# Side-chain replacements in a nanobody against shikimate kinase

The target is shikimate kinase from an unclassified Flavobacterium.

Target sequence: MKKIVLLGYMGCGKSTIAKSLSQKKQIPFIDLDEYIEEKAKLSVKAIFEQLGEIKFRKMEHEAFVELLQLNQSIIIGLGGGTPCYANNHELLKGENVEAIYLKASIATLFSRLSPNKSKRPLIAHMNDEQMKEFIAMHLFERSYFYNQATYVVSVDERTIEQTVVDIEAVLA

Starting nanobody, numbered sequentially along the chain: QVQLVESGGGLVQAGGSLRLSCAASGSISSFSFIGWYRQAPGKQRELVAAIFDSGIINYADSVKGRFTLSRDNAKNTVYLQMNSLKPEDTAVYYCNVLRAGSYWGQGTQVTVSS

Predicted complex (target, then binder):
């Protein structure tokens, strides 16, 4: 049973890509944060606020392990921070796990995040220059963990359909 | 927790039709996936038809044009209309839902005689 794991920085297009890949491969897609929210009956934001980050990261790790153990093929979309905590990056290398880092340039990430920055607490208050600098530093801090994925697929100047074809090529 | 109950299986002659039902004990409106799988003796379980998170319905090539998946969200029920049945459609058919877990029905036997 194959587990396809998609990861990347916020704004990389993971959810849209995962939904398209899911339809094309006829493999169900689960977003890890949404899975956690449904189990907890709380948003991720509410979990952080009411239970704290340590509790969230434990819930995140347990949910990721649970999904990797399902007796069916699935596509799992990780939160941007998921690989970076609780040694989750080591789970990317498991048997029957195909982990793909959806890599976007700072320019691509900025262009995709800027229109809706108010919905993301980390960047909601930033001007354009602050936002680009934050993305660059934050991505640098996370790059070690993202690069633990088996494959890297660029999303720069690619349509969703082209990215899905690229993903299929590395899984072949 | 979601409980799923399949019904509508049975014995049918080749060329015949059956309609499978999968009744869910809870709401299916926030699902990430609803699907029908089948498993023939000595074979791996395979996806037959599904509603994906996008809302799009896909079918396995072997059943395309013969099977139709539909749902009634008010009744929390998913249907698989199976027409022009062939002996190779003989299998146990399972309903599966992904929502805070993976939930499977008990299976319903479909037997297509030649």
């Amino acid at each position: 049973m194959k587990k396809i794991v998609l990861l990347g920085y916020m704004g990389c297009g993971k959810s849209t890509i995962a939904k398209s890949l899911s339809q094309k491969k006829q493999i169900p897609f689960i977003d890890l944060d949404e899975y956690i929210e449904e189990k907890a009956k709380l948003s991720v934001k509410a979990i952080f606020e009411q239970l704290g980050e340590i509790k969230f990261r434990k819930m995140e790790h347990e949910a990721f392990v649970e999904l990797l153990q399902l007796n069916q093929s699935i596509i799992i979309g990780l939160g941007g921070g998921t690989p970076c905590y609780a040694n989750n990056h080591e789970l990317l290398k498991g048997e029957n796990v195909e982990a793909i880092y959806l890599k976007a340039s700072i320019a691509t990430l900025f262009s995709r995040l800027s229109p809706n920055k108010s919905k993301r607490p980390l960047i909601a208050h930033m001007n354009d220059e602050q936002m680009k600098e934050f993305i660059a530093m934050h991505l640098f801090e996370r790059s070690y963990f993202y690069n633990q994925a088996t494959y890297v697929v660029s999303v720069d100047e690619r349509t969703i359909e082209q990215t899905v074809v690229d993903i299929e090529a590395v899984l072949a | 927790q979601v409980q799923l109950v399949e019904s509508g299986g049975g014995l049918v002659q080749a060329g015949g039709s059956l309609r499978l039902s999968c009744a869910a004990s809870g709401s299916i409106s926030s699902f990430s996936f609803i699907g029908w799988y089948r498993q023939a003796p000595g074979k791996q379980r395979e996806l037959v038809a599904a509603i994906f998170d996008s809302g799009i319905i896909n079918y396995a090539d072997s059943v395309k044009g013969r099977f139709t998946l539909s749902r009634d969200n008010a009744k929390n029920t998913v249907y698989l209309q199976m027409n022009s049945l062939k002996p190779e459609d003989t299998a146990v058919y399972y309903c599966n839902v992904l929502r805070a877990g993976s939930y499977w029905g008990q299976g319903t036997q479909v037997t297509v005689s030649s």

All structures and binding outcomes here are computed, so experiments could show something different.

## The aromatic residues of CDR1 and CDR2

The first design makes the replacement F33T in CDR1. In simulations of the complex, it is predicted to bind far less favorably than the parent, meaning the best design so far, and is dropped. The binder's Phe33 rests against Pro28 in a target loop, whereas the threonine variant has no reliable placement on the target. A small, polar side chain probably cannot cover the proline as an aromatic ring does.

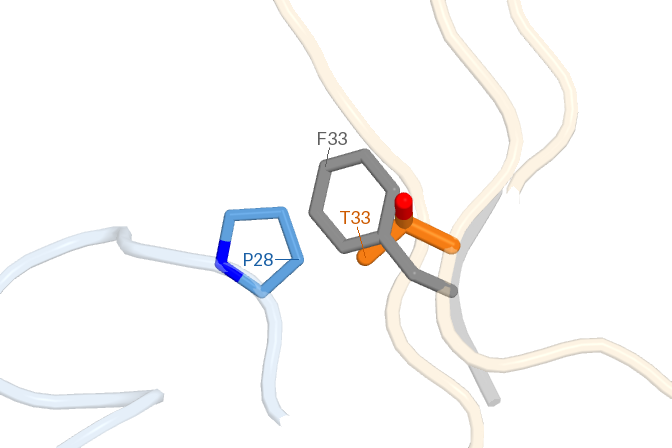
F33T beside target Pro28, with the old side chain in gray, the new one in orange and target residues in blue. These views use one predicted model apiece and draw its polar contacts as dashes; only those that persist from model to model count as bonds in the text.

If the binder takes on F33V/Y59H, its engagement with the target will likely be severely impaired, so the parent stays. Valine keeps position 33 nonpolar but shortens its reach toward Pro28. In CDR2, Tyr59 hydrogen-bonds to target Gln26 through its backbone, which histidine could also do in principle. Suspicion falls on the lost Phe33 ring, although this uncertain complex cannot separate the replacements.

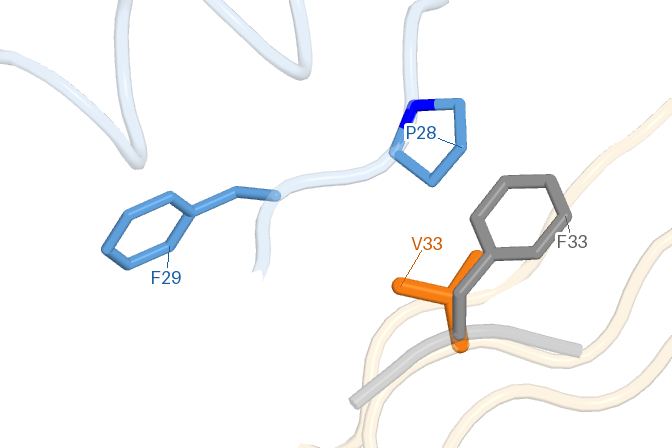
F33V near target Pro28 and Phe29, with the variant laid onto the parent's pose.

Versus the parent, F52W/S54D/A100R is probably a much weaker binder, and it is discarded. In the parent's CDR2, Phe52 lies against target Ser22, Gln23 and Gln26, while Ser54 only grazes Gln23. Ala100 in CDR3 sits against target Glu38 and Lys39. Adding bulk and charge across both loops leaves no dependable binding arrangement, and no single replacement can be blamed.

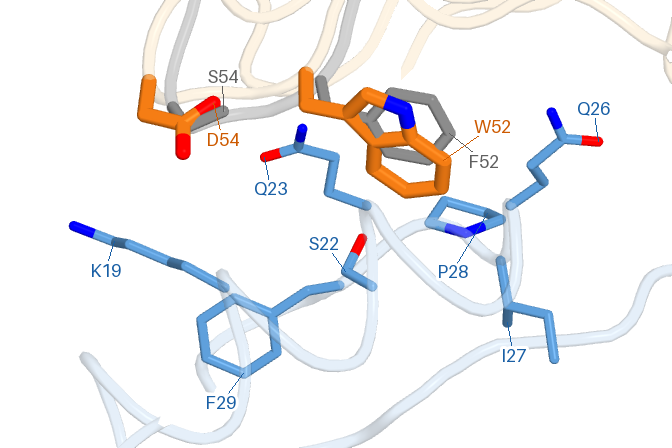
F52W and S54D laid onto the parent's pose, near target Lys19, Ser22, Gln23 and Gln26.

## CDR3 and the flanking CDR2 contacts

Following N58T/A100I/S102V, the binder is predicted to hold the target far less tightly, and the parent is kept. The binder's Asn58 hydrogen-bonds to the backbone of target Gln23, while Ser102 touches Leu70 and hydrogen-bonds to Gln72. Threonine is shorter than asparagine, valine has no hydroxyl, and isoleucine brings nonpolar bulk toward charged Glu38 and Lys39. Any of these could explain why the variant finds no clear position.

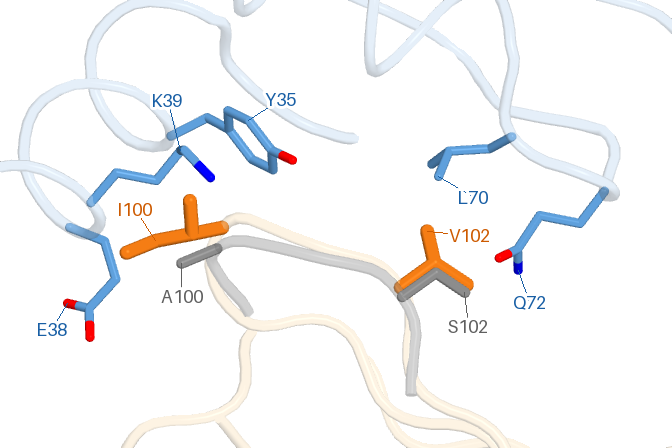
A100I and S102V laid onto the parent's pose, near target Tyr35, Glu38, Lys39, Leu70 and Gln72.

Assessed computationally, F33W/R99P/A100R underperforms the parent by a wide margin and is set aside. The binder's Arg99 forms a salt bridge with target Glu38, despite the like charge of nearby Lys41. Proline removes that pairing and restricts the CDR3 backbone, while the side chains facing Pro28 and Glu38 at positions 33 and 100 both grow. The resulting complex is too uncertain to distinguish these effects.

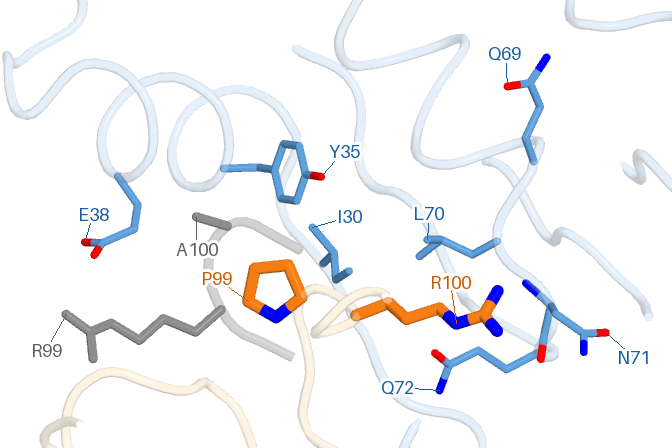
R99P and A100R laid onto the parent's pose, near target Ile30, Tyr35, Glu38 and Leu70.

In simulations, the S54N variant is predicted to bind more favorably than the parent and takes its place. Where serine only brushed the target's helical Gln23, asparagine makes a hydrogen bond to it. The longer side chain ends in an amide that can both donate and accept hydrogen bonds, a good match for glutamine. Because this is the only replacement, the predicted gain belongs to it.

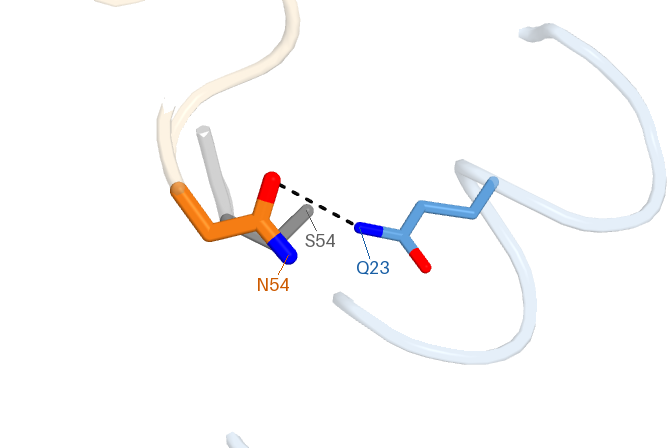
S54N beside target Gln23.

## Position 100 and the acidic helix

If the new parent takes on A100R alone, its engagement will likely be greatly impaired, so alanine stays. Arginine looks suited to a target helix carrying Glu34, Glu37 and Glu38, yet the variant cannot be placed with confidence. Ala100 lies close against Glu38 and Lys39, so in this arrangement a long cation may lack room or be repelled by the lysine.

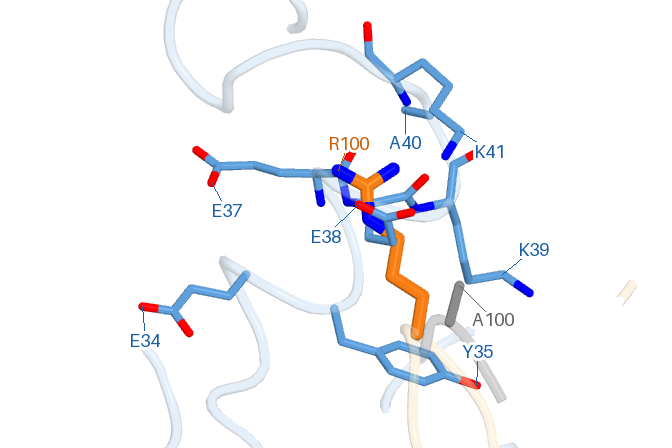
A100R laid onto the parent's pose, near target Glu34, Glu37, Glu38, Lys39 and Lys41.

Versus the parent, N96L/A100Y is probably a far weaker binder and goes no further. Asn96 in CDR3 hydrogen-bonds to target Gln72, which a leucine side chain cannot do. Tyrosine also puts a large ring where alanine met Glu38 and Lys39. With no trustworthy complex, both the lost bond and crowding remain plausible causes.

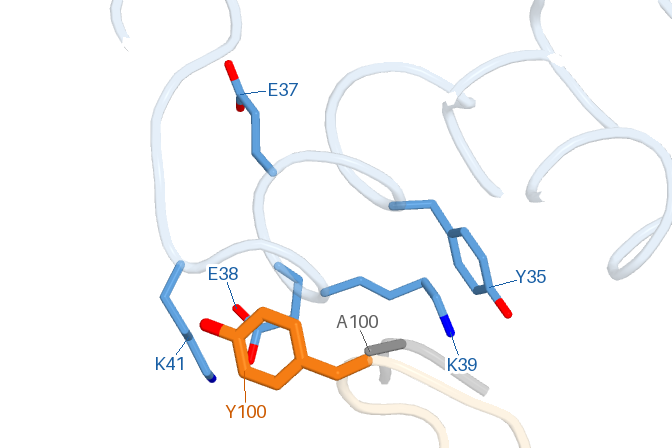
A100Y laid onto the parent's pose, near target Tyr35, Glu38, Lys39 and Lys41.

Following F52Y/A100Q, the binder is expected to bind much less tightly, and the parent again stands. Tyrosine adds a hydroxyl to the ring that meets target Ser22 and Gln26, and glutamine lengthens position 100 without adding charge. No convincing arrangement emerges. Crowding near Glu38 would fit the earlier results at position 100, but the hydroxyl could also contribute.

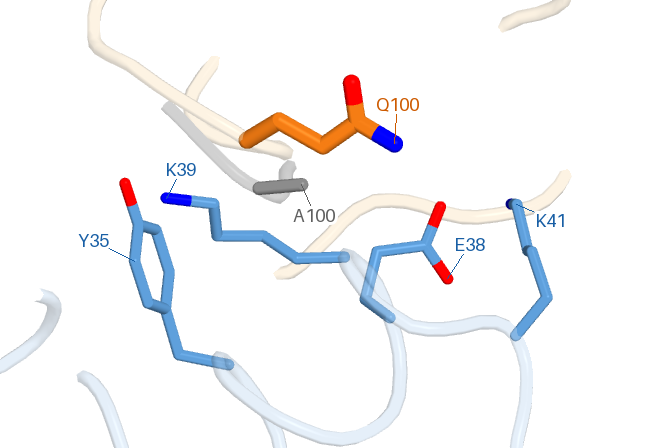
A100Q near target Tyr35, Glu38, Lys39 and Lys41.

Assessed in the model, A100R/S102I outperforms the parent and is carried forward. Arg100 leaves target Lys39, lies along Glu34 and Glu38, and forms a salt bridge with Glu37. Ile102 trades serine's contacts with Leu70 and Gln72 for nonpolar contact with Ile30, on a target strand, and Tyr35.

The wider interface shifts too. The binder's framework Tyr37 gains a hydrogen bond to Gln72, and Asn54 and Asn58 settle against Gln23 and Gln26, respectively. Lost are the binder's Leu47 contact with Gln26, its Asp53 salt bridge with Lys19 and its Asn58 bond to the Gln23 backbone. Since A100R alone fares badly on the same parent, S102I makes the difference here, perhaps by seating CDR3 where arginine fits. Whether isoleucine would help without arginine is untested.

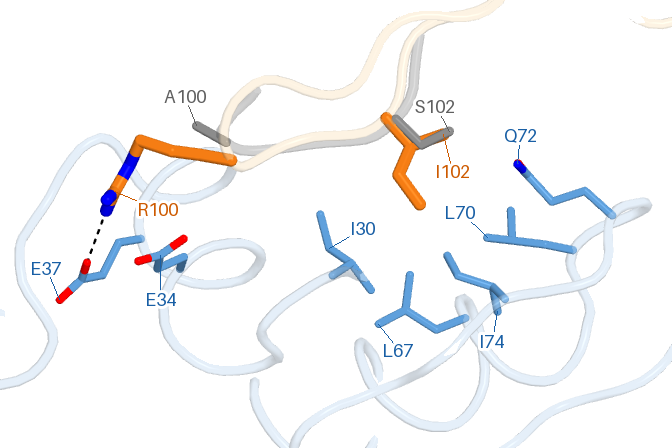
A100R and S102I near target Ile30, Glu34, Glu37 and Leu70, with the old binder laid onto the new pose.

## The surface around Pro28 and Ile30

In simulations, F33V/G101I is predicted to bind far less favorably than the parent and is rejected. Valine again removes the binder's ring from target Pro28. Gly101 in CDR3 only skims target Ile30, Tyr35 and Glu38, but that need not mean there is space to fill, since glycine also permits backbone shapes that isoleucine resists. The variant has no well-defined placement, and either replacement could be responsible.

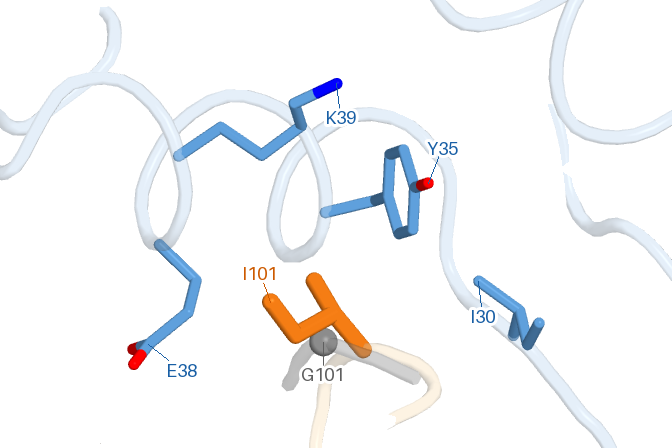
G101I near target Ile30, Tyr35, Glu38 and Lys39.

If the binder takes on Y59N/L98I/R100K, its engagement will likely be enhanced, and this design becomes the parent. In CDR3, Ile98 sits against target Pro28, where leucine had only glancing contact with Pro28, Phe29 and Ile30. Lys100 stays along Glu34 and Glu38 but lacks the Glu37 salt bridge. Asn59 makes no lasting contact, whereas tyrosine grazed Gln26, and the binder's Ile102 loses Tyr35. A closer fit at Pro28 may outweigh these losses, but no replacement is isolated.

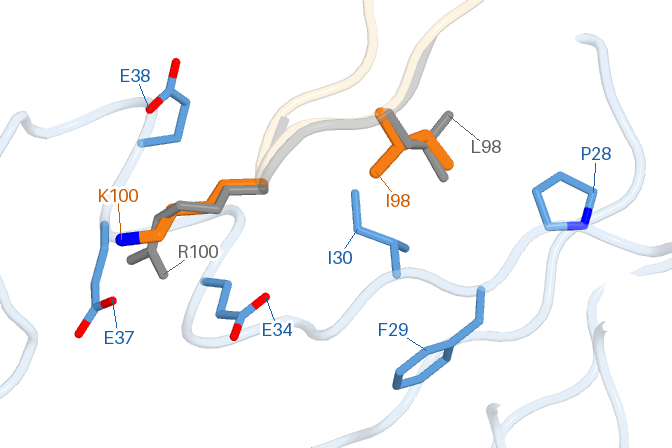
R100K and L98I near target Pro28, Ile30, Glu34, Glu37 and Glu38.

## Glu38 and the neighboring contacts

Versus the parent, Y103L is probably the weaker binder, so tyrosine is retained. Tyr103 in CDR3 both leans on target Glu38 and hydrogen-bonds to it. Leucine, shorter and without a hydroxyl, keeps no steady hold on the target. The binder's Asp53 gains a hydrogen bond to Gln23 and Ile102 regains Tyr35, but these apparently do not compensate.

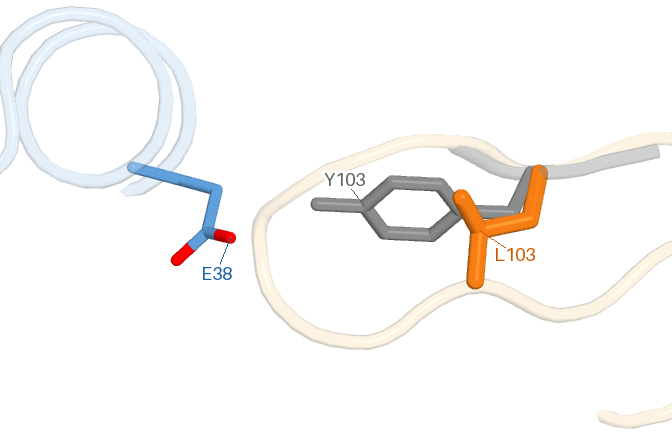
Y103L beside target Glu38.

Following F52W/N54D/K100R, the binder is predicted to bind about as tightly as the parent, which stays in place. Trp52 keeps target Gln26 and Ile27 and reaches Pro28, but gives up Ser22 and Gln23. Asp54 preserves the hydrogen bond to Gln23 with less close contact. Arg100 adds salt bridges to Glu34 and Glu37, and framework Arg45 meets target Asn71. Gains and losses may cancel, or the salt bridges may be worth little in competition with water.

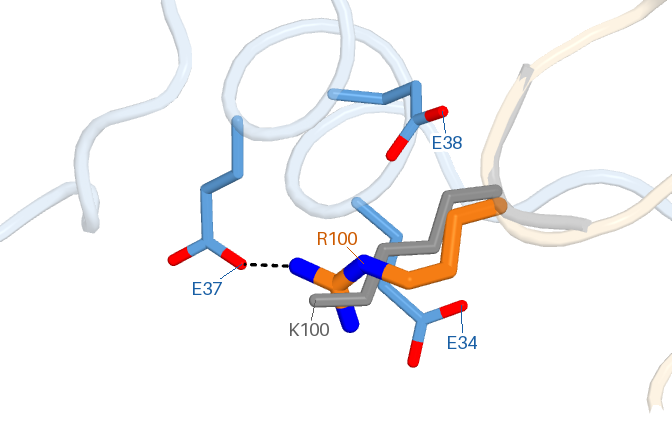
K100R near target Glu34, Glu37 and Glu38.

Assessed computationally, K100S/I102D greatly underperforms the parent and is dropped. Serine lacks the length and positive charge that lysine lays along target Glu34 and Glu38. Aspartate puts a negative charge where Ile102 now meets nonpolar Ile30 and Leu70. Both are plausible mismatches, though the complex is too poorly defined to weigh them.

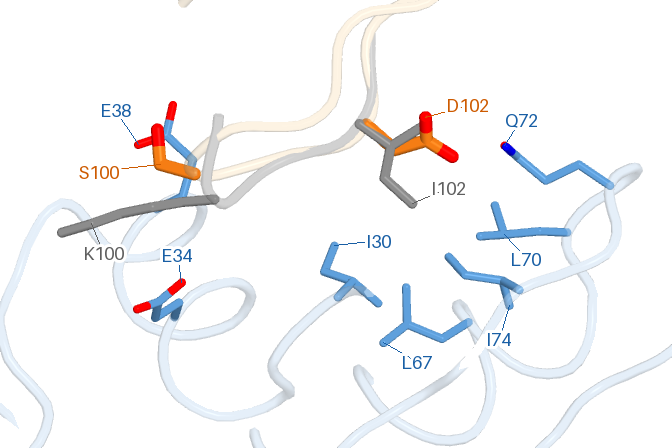
K100S and I102D laid onto the parent's pose, near target Ile30, Glu34, Glu38 and Leu70.

In simulations, F33N/K100T/G101S is expected to bind far less favorably than the parent and is not kept. The binder loses its aromatic cover for target Pro28 and its long cation beside Glu34 and Glu38, while gaining a side chain near Ile30 and Tyr35. No reliable complex results, and the cause cannot be narrowed to one position.

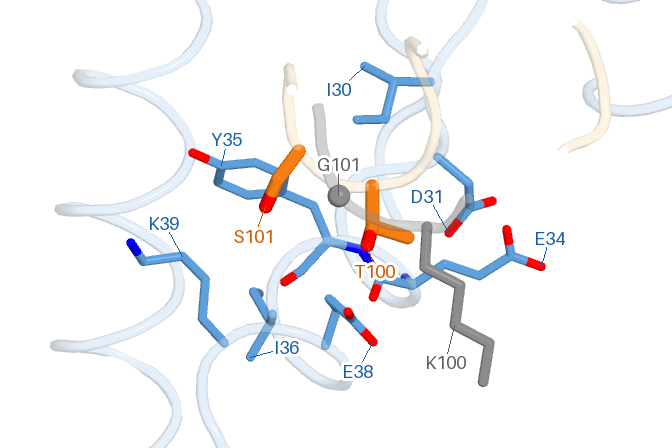
K100T and G101S laid onto the parent's pose, near target Ile30, Glu34, Tyr35 and Glu38.

## The whole interface

The best design is the one produced by Y59N/L98I/R100K. Relative to the start it carries S54N/Y59N/L98I/A100K/S102I, and it is predicted to bind far better, with a confidently modelled interface.

Final sequence: QVQLVESGGGLVQAGGSLRLSCAASGSISSFSFIGWYRQAPGKQRELVAAIFDNGIINNADSVKGRFTLSRDNAKNTVYLQMNSLKPEDTAVYYCNVIRKGIYWGQGTQVTVSS

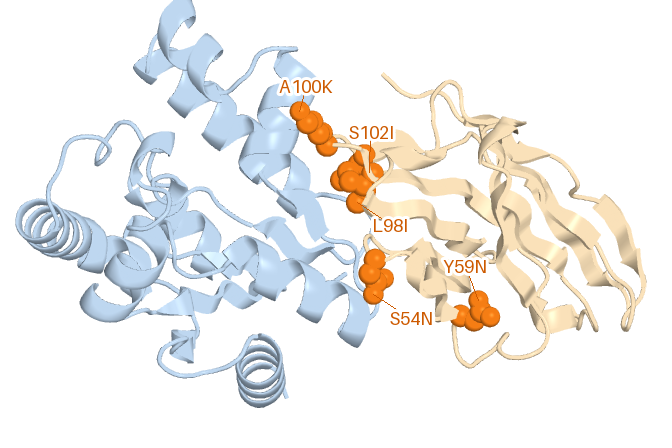
The final complex, with the target in pale blue, the binder in pale orange and side chains that differ from the start as orange spheres.

The predictions favor nonpolar cover for the target's Pro28, supplied by Phe33 and Ile98, and for Ile30 and Leu70, supplied by Ile102. Around these they favor hydrogen-bonding side chains: Asn54 for Gln23, Asn58 for Gln26, Tyr37 and Asn96 for Gln72, and Tyr103 for Glu38. Aromatic rings complete the surface, with Phe52 spanning Ser22, Gln23, Gln26 and Ile27, and Trp104 against Gln72. Position 100 suits a long, positive side chain beside the acidic helix, but only in designs that also have Ile102.

The clearest things to avoid, according to single replacements, are shrinking Phe33 to threonine, swapping Tyr103 for leucine and introducing Arg100 while position 102 is still serine. Replacing Gly101 or placing an acid at position 102 also looks unfavorable, though that evidence comes only from combined replacements.